The target is a DUF4177 domain-containing protein from Bacteroidota, possibly a single domain of it.

Target sequence: MKRFEYKTVKVEPKGFWQTKLDPEELDKILNALGQEGWELVGMQDLAVSGTSWTFHYTFKRTLN

Starting antibody Fv, numbered sequentially along each chain: VH: EVQLVESGGGLVQPGGSLRLSCATSGYTFDDSRVHWVRQAPGKGLEWVASIRVEFSVPNYNQRFKGRFTISLDKSKRTAYLQMNSLRAEDTAVYYCASTESRDGAYWGQGTLVTVSS VL: DIQMTQSPSSLSASVGDRVTITCRASQSLYALGINLLHWYQQKPGKAPKVLISYASRLQSGVPSRFSGSGSGTDFTLTISSLQPEDFATYYCQHVLSKPYTFGQGTKVEIK

Folding the sequences together gives this model.
Amino acid sequence: MKRFEYKTVKVEPKGFWQTKLDPEELDKILNALGQEGWELVGMQDLAVSGTSWTFHYTFKRTLN
Amino acid sequence: EVQLVESGGGLVQPGGSLRLSCATSGYTFDDSRVHWVRQAPGKGLEWVASIRVEFSVPNYNQRFKGRFTISLDKSKRTAYLQMNSLRAEDTAVYYCASTESRDGAYWGQGTLVTVSS
Amino acid sequence: DIQMTQSPSSLSASVGDRVTITCRASQSLYALGINLLHWYQQKPGKAPKVLISYASRLQSGVPSRFSGSGSGTDFTLTISSLQPEDFATYYCQHVLSKPYTFGQGTKVEIK
Repeated sequence: MKRFEYKTVKVEPKGFWQTKLDPEELDKILNALGQEGWELVGMQDLAVSGTSWTFHYTFKRTLN
Repeated sequence: EVQLVESGGGLVQPGGSLRLSCATSGYTFDDSRVHWVRQAPGKGLEWVASIRVEFSVPNYNQRFKGRFTISLDKSKRTAYLQMNSLRAEDTAVYYCASTESRDGAYWGQGTLVTVSS
Repeated sequence: DIQMTQSPSSLSASVGDRVTITCRASQSLYALGINLLHWYQQKPGKAPKVLISYASRLQSGVPSRFSGSGSGTDFTLTISSLQPEDFATYYCQHVLSKPYTFGQGTKVEIK
């Protein structure tokens, strides 16, 4: 029976001084997690009240 | 209380190097970005670089052509700016600033770098 | 790079005057349903302080005599009744994309 652990990373495309998500920065984040064995499994937009555009990237990896 | 304290400024000759530090406290460091902003005497503000702390991902103003490098020591909650090949026009007060939400920024009081022969 | 042009570069005004500072961006700052522009106040020897975020949102603790307006490329900071403590330099900044450039500043002097 395979077991997994999960990790969710918050990425805010509307930060105070970095509002648009930079694709280069996102790639660096994803690749850093990939080097630690994390596989991206989903993304969710948690835009509550129309002004909070936060993205959550959820990853899994196999438990040893 | 949030604090950002810059240090490491001083007098340096053209072509020299200097490392600035930005020691932080009083907020969640990993959720933040640390920025360096400079201000030449009597001039305006210029954004230099930032680093996304959680992943140590830097962003640079291309104007500095790789002469400046931003980095972290997470165990000390500190960001650094390594400045190489310094020129007279790099003379400025260097501020660090931190952003962790859409609601504003925290600033240090700055450290003066003077590049003069 | 997005250029930010402020006008005027400096001004002198009396206590009680209405002061208007403009900021023009070389391309639209309207994205994600909001204007990606901030206004700062800087007093001599001090770090900048945010006054207005996203063109029109008054920051906490900032007096209501300060207001921001405009959209797209043209933005205005207004001080409705200038006070002695408002002697400072004011900057606009865009936060659309790196580099996050500032206007050249507007120095406000009280007569």

Every structure and effect described here comes from computational prediction of the binding interface, not from measurement.

The first round changes L:glycine 33 to serine (H: and L: mark the antibody's heavy and light chains, and unprefixed residues are the target's). This CDR-L1 glycine has no steady contact with the target. As a result of the swap, predicted affinity holds. The serine makes no steady contact either, and the starting design remains the baseline.

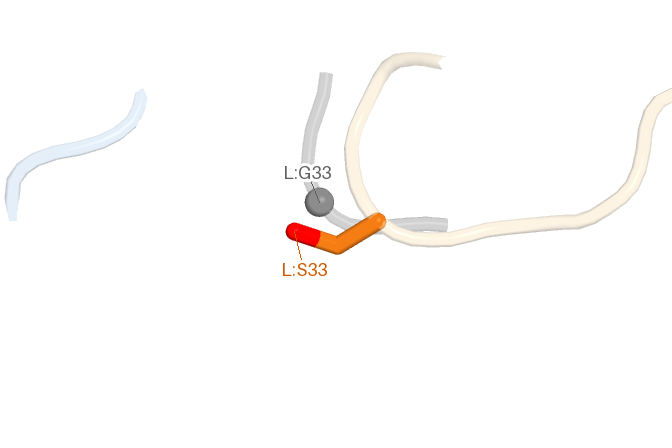
L:glycine 33 to serine, with no target residue near enough to draw; close-ups show the old side chain in gray, the new in orange and target residues in blue. Dashes in these pictures mark polar contacts in a single prediction; the text goes by what most predictions agree on, which may be fewer bonds.

Next comes H:threonine 99 to aspartate in CDR-H3, where the threonine rests against Phe16 and Trp17 in a target loop. Swapping in aspartate is predicted to leave an equally good binder. It adds contact with Gly15 and hydrogen bonds to the backbone of Phe16 and Trp17, but L:Tyr54 loses Phe16 and L:Tyr100 loses its hydrogen bond to Gln18. Gains and losses may cancel, and the threonine stays.

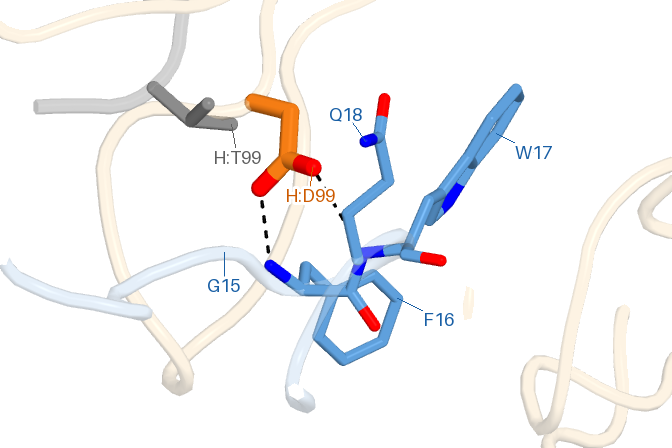
H:threonine 99 to aspartate, with Gly15, Phe16, Trp17 and Gln18.

Round three changes L:isoleucine 34 to lysine, at a CDR-L1 position with no steady target contact. Modelled binding improves over the baseline, and the lysine is carried forward. It forms no steady contact itself, while H:Asn59 gains a hydrogen bond to Glu25. The contacts do not readily explain the gain.

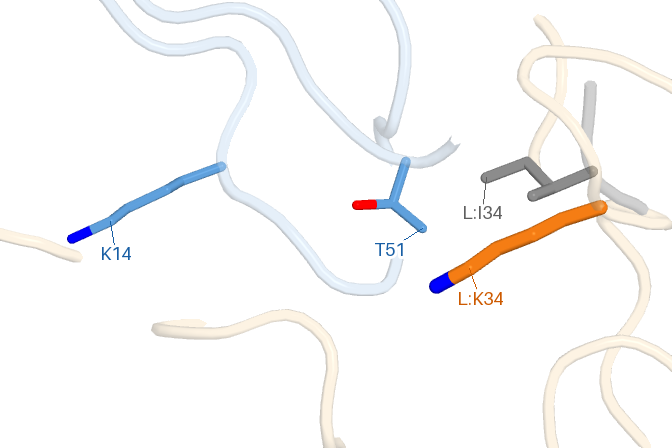
L:isoleucine 34 to lysine, with Lys14 and Thr51.

Round four combines H:arginine 52 to tyrosine, H:glycine 104 to threonine and L:alanine 31 to aspartate. The arginine, in CDR-H2, bonds to the Glu12 backbone and forms a salt bridge with Glu25 on the target's helix. The glycine only grazes Phe16, as the alanine does Lys20. Under these swaps, predicted binding is better, and all three join the baseline.

H:Tyr52 keeps the backbone bond and lays its ring against Val11, Lys14, Glu25 and Ile29, plausibly suiting this partly hydrophobic patch better than a charged group. L:Asp31 forms a salt bridge with Lys20, while H:Thr104 stays marginal. The round cannot divide the credit among them.

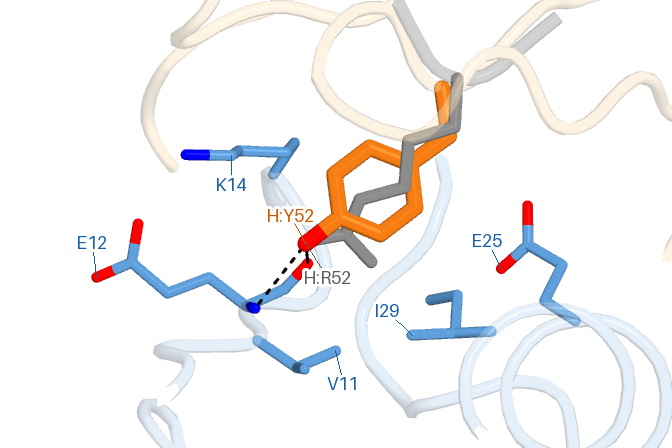
H:arginine 52 to tyrosine, with Val11, Glu12, Lys14, Glu25 and Ile29.

Round five changes L:leucine 96 to glutamate in CDR-L3, where the leucine currently has no steady contact. Predicted binding after the swap is on par with the baseline. The glutamate forms a salt bridge with Lys20, which may add little because L:Asp31 already pairs with that lysine. The leucine stays.

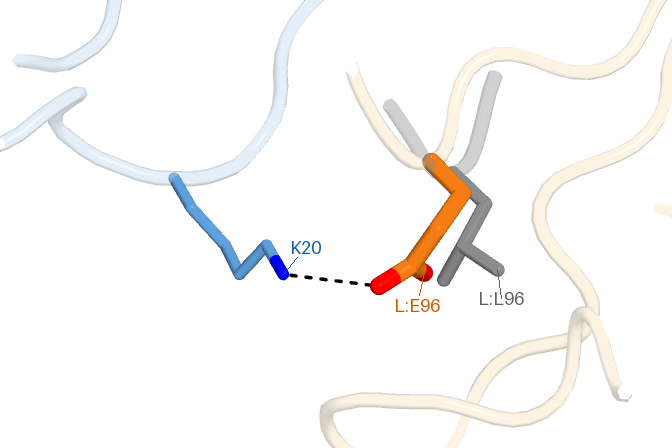
L:leucine 96 to glutamate, with Lys20.

Round six brings H:arginine 102 to isoleucine, H:threonine 104 to serine and L:valine 95 to glycine. The arginine lies against Gly15 and Trp53, the threonine grazes Phe16, and the valine, in CDR-L3, meets Trp17. With these swaps, modelled binding weakens sharply, and none is kept.

All three new residues make only glancing contact. H:Ser101 also loses its backbone bond with Phe16, and H:Ala105 loses Trp17. Removing the valine may open a gap beside the tryptophan and loosen the loop, though its effect is not isolated.

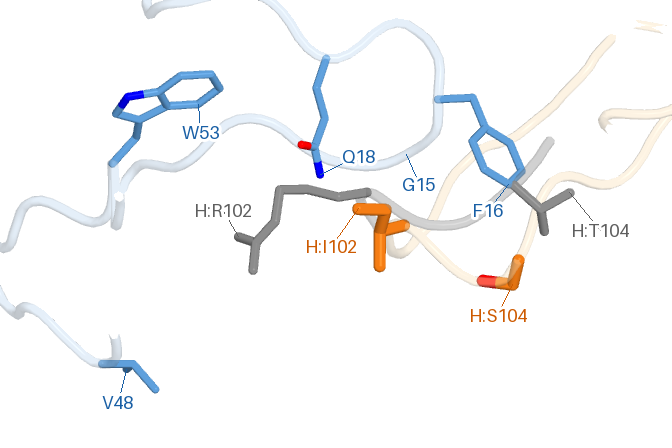
H:arginine 102 to isoleucine and H:threonine 104 to serine, with Gly15, Phe16, Gln18, Val48 and Trp53.

Round seven tries H:aspartate 103 to asparagine, L:leucine 32 to aspartate and L:tyrosine 100 to tryptophan. The aspartate brushes Phe16, and the leucine touches Thr19, Lys20 and Thr51. The tyrosine meets Trp17 and hydrogen-bonds to Gln18. As a result of the swaps, computed affinity holds, so the baseline stands.

H:Asn103 remains peripheral, and L:Asp32 merely skims Trp53. L:Trp100 covers Trp17 and Gln18 and bonds to the Trp17 backbone, so one aromatic seems able to stand in for the other.

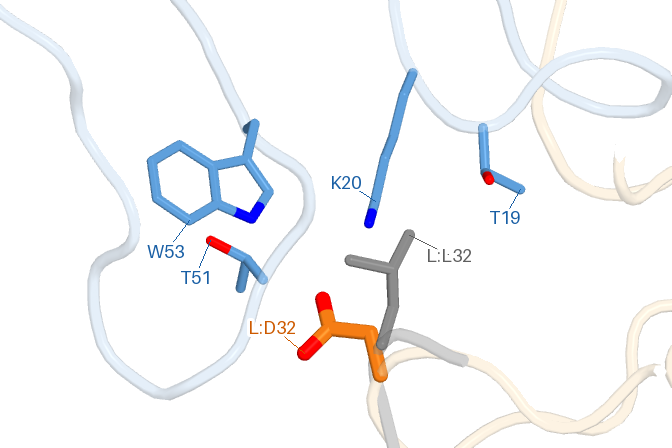
L:leucine 32 to aspartate, with Thr19, Lys20, Thr51 and Trp53.

Round eight changes H:tyrosine 52 to leucine. The tyrosine spans Val11, Lys14, Glu25 and Ile29 and bonds to the Glu12 backbone. Swapping in leucine is expected to leave a weaker binder, so the tyrosine stays. Leucine retains only Lys14. Hydrophobicity alone appears insufficient here, without the tyrosine's reach and hydrogen-bonding tip.

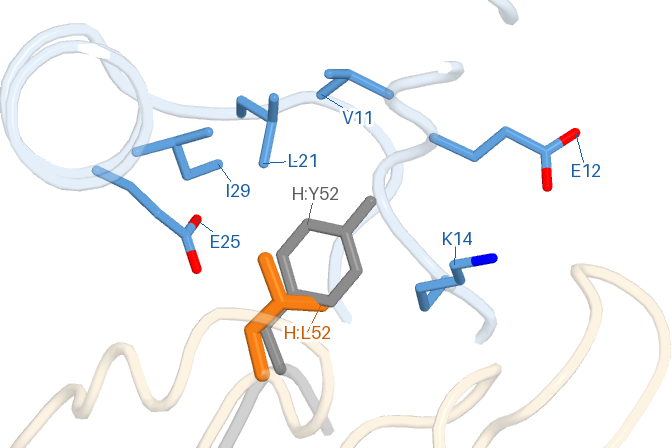
H:tyrosine 52 to leucine, with Val11, Glu12, Lys14, Glu25 and Ile29.

Round nine reverses a CDR-H3 charge, H:arginine 102 to glutamate, where the arginine lies against Gly15 and Trp53. Predicted binding holds steady against the baseline, which is unchanged. The glutamate only skims Gly15 and Phe16, so the arginine's contacts look dispensable. That points suspicion for round six toward its other swaps, particularly the loss of L:Val95.

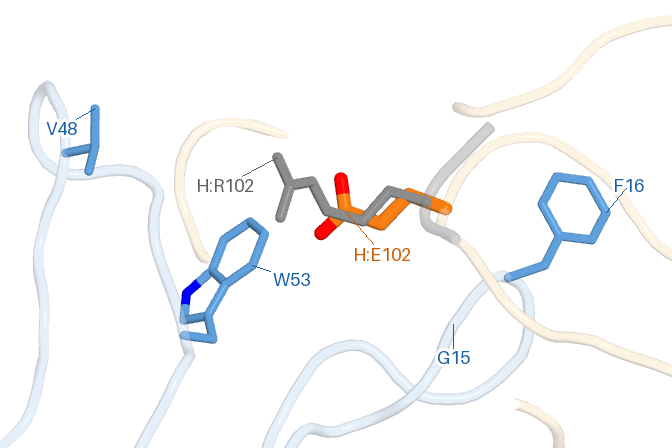
H:arginine 102 to glutamate, with Gly15, Phe16, Val48 and Trp53.

Round ten changes L:leucine 32 to isoleucine, at the CDR-L1 position touching Thr19, Lys20 and Thr51. Under this swap, modelled binding is unaffected, and the leucine stays. Isoleucine keeps only Lys20, suggesting, as round seven does, that these contacts contribute little.

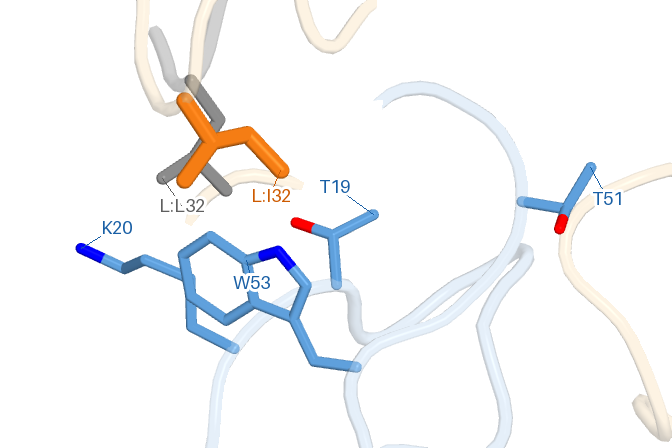
L:leucine 32 to isoleucine, with Thr19, Lys20, Thr51 and Trp53.

Round eleven combines H:asparagine 59 to lysine, H:alanine 97 to isoleucine and L:leucine 36 to alanine. The asparagine, in CDR-H2, hydrogen-bonds to Glu25. The alanine, at the base of CDR-H3, hardly reaches Trp17, and the CDR-L1 leucine grazes Thr19. Predicted binding after these swaps is better than the baseline's, and all three are carried forward.

H:Lys59 forms salt bridges with Asp22 and Glu25 and a hydrogen bond to Gln18, a natural match for this acidic patch. H:Ile97 fills space against Trp17. L:Ala36 sits against Thr19, perhaps letting the target loop settle closer, since L:Val95 gains a backbone bond with Gln18. Meanwhile H:Arg33 trades its bonds to Pro13 and Gln18 for one to the Glu12 backbone. Any of the swaps could contribute.

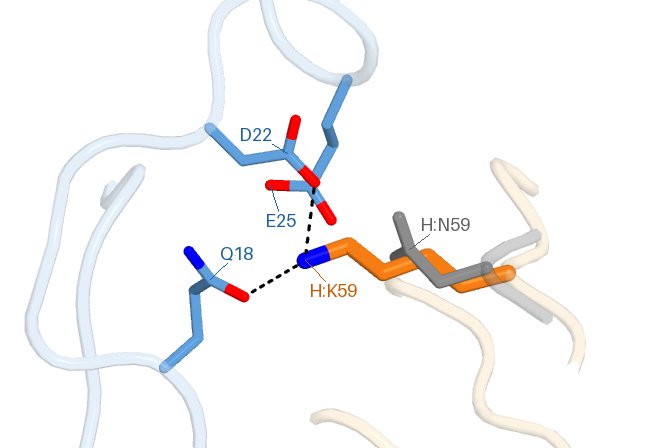
H:asparagine 59 to lysine, with Gln18, Asp22 and Glu25.

Round twelve tries H:threonine 104 to asparagine, L:lysine 98 to arginine and L:tyrosine 100 to glycine. The threonine grazes Phe16. The lysine pairs with Glu24 and bonds to Gln18 through its backbone, and the tyrosine contacts Trp17 and Gln18. With these swaps, computed binding holds steady, and the baseline stands.

H:Asn104 stays marginal and L:Gly100 has no steady contact. L:Arg98 bonds to Gln18 and pairs with Asp22 and Glu25, while H:Lys59 loses its Glu25 salt bridge. The arginine may offset the missing ring, or the ring may matter less than its contacts suggest.

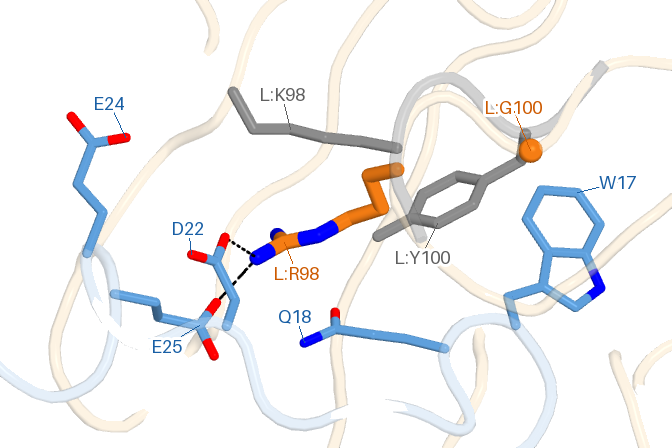
L:lysine 98 to arginine and L:tyrosine 100 to glycine, with Trp17, Gln18, Asp22, Glu24 and Glu25.

Round thirteen brings H:arginine 33 to tyrosine, H:threonine 104 to isoleucine and L:lysine 98 to leucine. The CDR-H1 arginine bonds to the Glu12 backbone and pairs with Glu25, the threonine brushes Phe16, and the lysine engages Gln18 and Glu24. As a result of the swaps, predicted affinity falls steeply, and all are dropped.

The pose shifts. H:Tyr33 touches Lys14, Gly15 and Gln18 and hydrogen-bonds to Glu25, H:Ile104 stays marginal, and L:Leu98 has no steady contact. H:Tyr52 loses Glu12, and H:Trp47 loses Trp17. Removing both positive charges facing the acidic helix is a likely cause, though neither is tested alone.

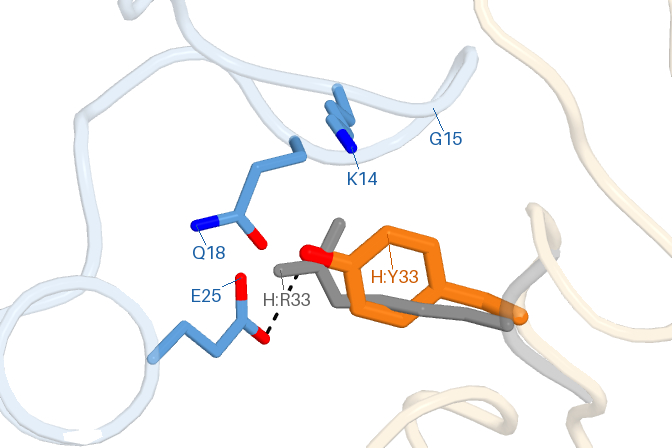
H:arginine 33 to tyrosine, with the old binder laid onto the new pose beside Lys14, Gly15, Gln18 and Glu25.

Round fourteen combines H:arginine 33 to methionine, H:tyrosine 52 to phenylalanine and H:alanine 105 to lysine. The arginine and tyrosine both bond to the Glu12 backbone and engage Glu25, and the tyrosine also meets Ile29. The CDR-H3 alanine rests against Phe16. Swapping in this set is predicted to leave a far weaker binder, so the baseline stands.

The pose moves again. H:Met33 touches only Lys14, H:Phe52 moves to Lys14 and Gln18, and H:Lys105 still meets Phe16. Neither methionine nor phenylalanine can donate a side-chain hydrogen bond to Glu12, which may unseat the heavy chain, although the bulkier lysine could share the blame.

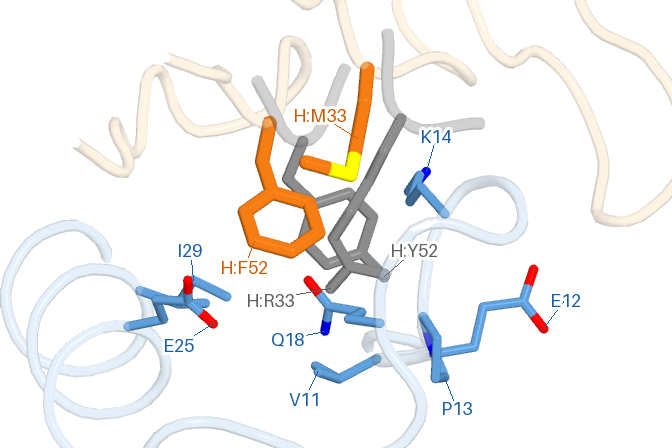
H:tyrosine 52 to phenylalanine and H:arginine 33 to methionine, with Glu12, Lys14, Gln18, Glu25 and Ile29.

Round fifteen changes L:histidine 38 to tryptophan in CDR-L1. The histidine lies against Phe16 and hydrogen-bonds to its backbone. Modelled binding deteriorates relative to the baseline, and the histidine stays. Tryptophan still touches Phe16 but lacks the bond, while L:Tyr54 loses Phe16 and L:Val95 loses its backbone bond with Gln18. The larger ring probably crowds the target loop.

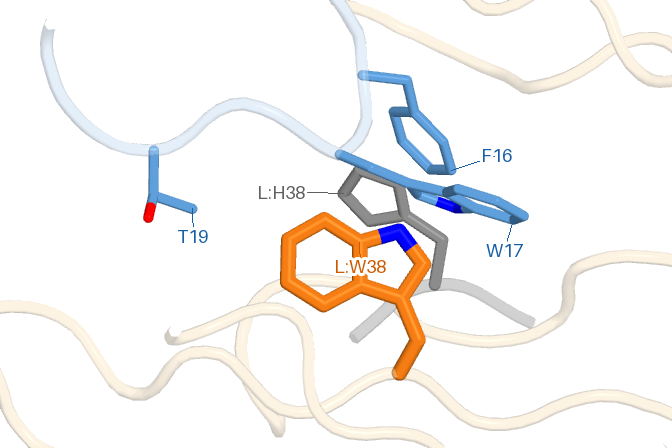
L:histidine 38 to tryptophan, with Phe16, Trp17 and Thr19.

Round sixteen changes L:alanine 36 to aspartate, where the alanine sits against Thr19. Under this swap, predicted binding is much worse, and the alanine stays. The aspartate hardly reaches Thr19, and the heavy chain's hold changes too: H:Arg33 and H:Tyr52 lose contacts with Glu12, and H:Lys59 lies less snugly against Glu25. Since the earlier leucine is tolerated, an unpaired charge in close quarters is a likelier problem than size.

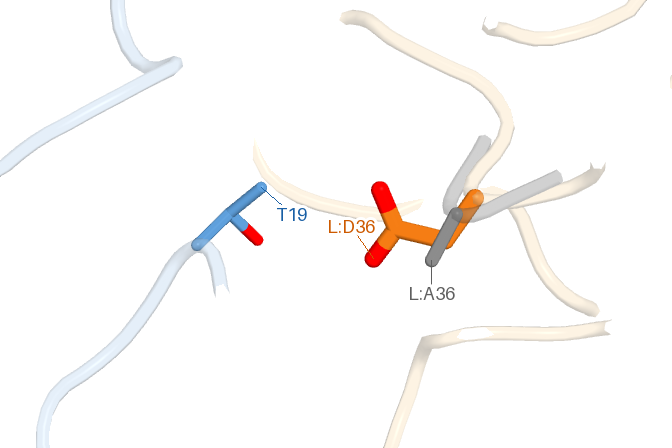
L:alanine 36 to aspartate, with Thr19.

Round seventeen repeats L:leucine 96 to glutamate on the current baseline, where the leucine touches Lys20 and makes backbone bonds with Thr19 and Lys20. Computed binding after the swap is on par with the baseline, and the leucine stays. Glutamate keeps those contacts and adds a salt bridge to Lys20, while H:Lys59 sits less closely against Asp22 and Glu25. The backbone seems to matter more here than the side chain.

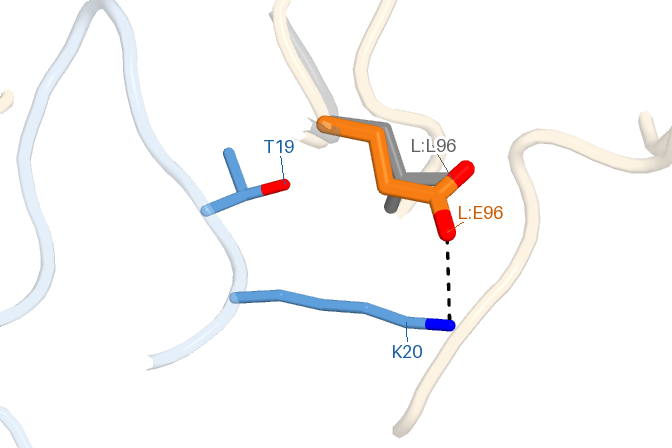
L:leucine 96 to glutamate, with Thr19 and Lys20.

Round eighteen tries H:tyrosine 52 to phenylalanine, L:leucine 32 to valine and L:serine 97 to isoleucine. The tyrosine bonds to the Glu12 backbone and touches Glu25 and Ile29. The leucine now only grazes Lys14 and Thr51, and the CDR-L3 serine brushes Gln18. With these swaps, predicted binding weakens greatly, and none is kept.

H:Phe52 retains Glu25 and Ile29 but loses Glu12, and neither new light-chain residue makes steady contact. The missing hydroxyl is a plausible cause, consistent with rounds eight and fourteen, but L:Ile97 could also disturb its loop.

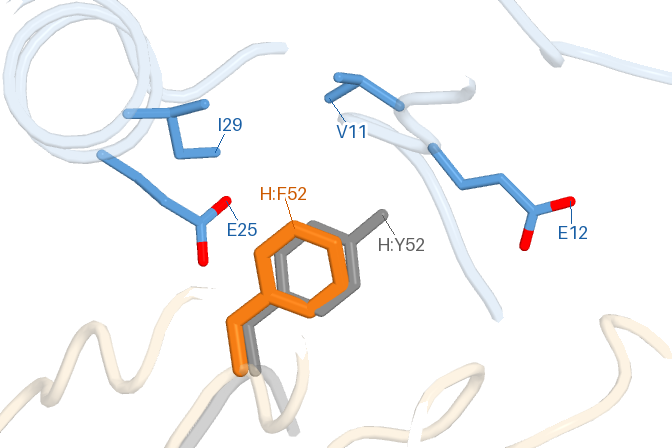
H:tyrosine 52 to phenylalanine, with Val11, Glu12, Glu25 and Ile29.

The best design is the baseline from round eleven, carrying H:Tyr52, H:Lys59, H:Ile97, H:Thr104, L:Asp31, L:Lys34 and L:Ala36. It is predicted to bind far better than the start, with a confidently modelled interface.

Final sequence: VH: EVQLVESGGGLVQPGGSLRLSCATSGYTFDDSRVHWVRQAPGKGLEWVASIYVEFSVPKYNQRFKGRFTISLDKSKRTAYLQMNSLRAEDTAVYYCISTESRDTAYWGQGTLVTVSS VL: DIQMTQSPSSLSASVGDRVTITCRASQSLYDLGKNALHWYQQKPGKAPKVLISYASRLQSGVPSRFSGSGSGTDFTLTISSLQPEDFATYYCQHVLSKPYTFGQGTKVEIK

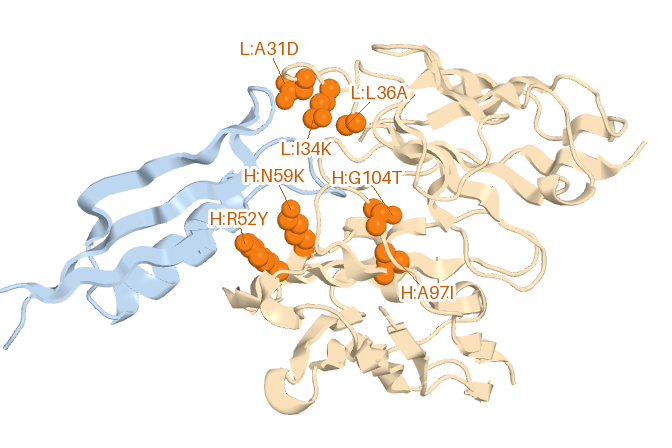
The final complex, with the target in pale blue, the binder in pale orange and side chains that differ from the start as orange spheres.

The predictions favor a binder that encloses Phe16 and Trp17 between its chains. Hydrophobic and aromatic side chains, including H:Trp47, H:Ile97, H:Trp107, L:Val95 and L:Phe102, surround Trp17, and L:Tyr40 hydrogen-bonds to it. Phe16 rests against L:Val50, L:Tyr54 and L:His38, whose compact ring also bonds to the target backbone. Beside them, Thr19 suits a small uncharged neighbor at L:36, and the backbone of L:95 and L:96 pairs with that of Gln18 to Lys20.

The acidic patch of Asp22, Glu24 and Glu25 favors positive side chains at H:33, H:59 and L:98. Tyrosine is the favored residue at H:52, where it both bonds to the Glu12 backbone and reaches Ile29, while H:Phe55 covers Val9, Val11 and Ile29. L:Lys34, which ends up against Trp53, is worth keeping even though its predicted benefit is unexplained.

The clearest things to avoid, each shown by a single swap, are aspartate at L:36, tryptophan at L:38 and leucine at H:52. Combined swaps also argue against removing the H:Tyr52 hydroxyl, the L:Val95 side chain or the charges at H:33 and L:98. Changes at L:32, L:33 and H:102, or an extra salt bridge to Lys20 from L:96, bring no predicted gain.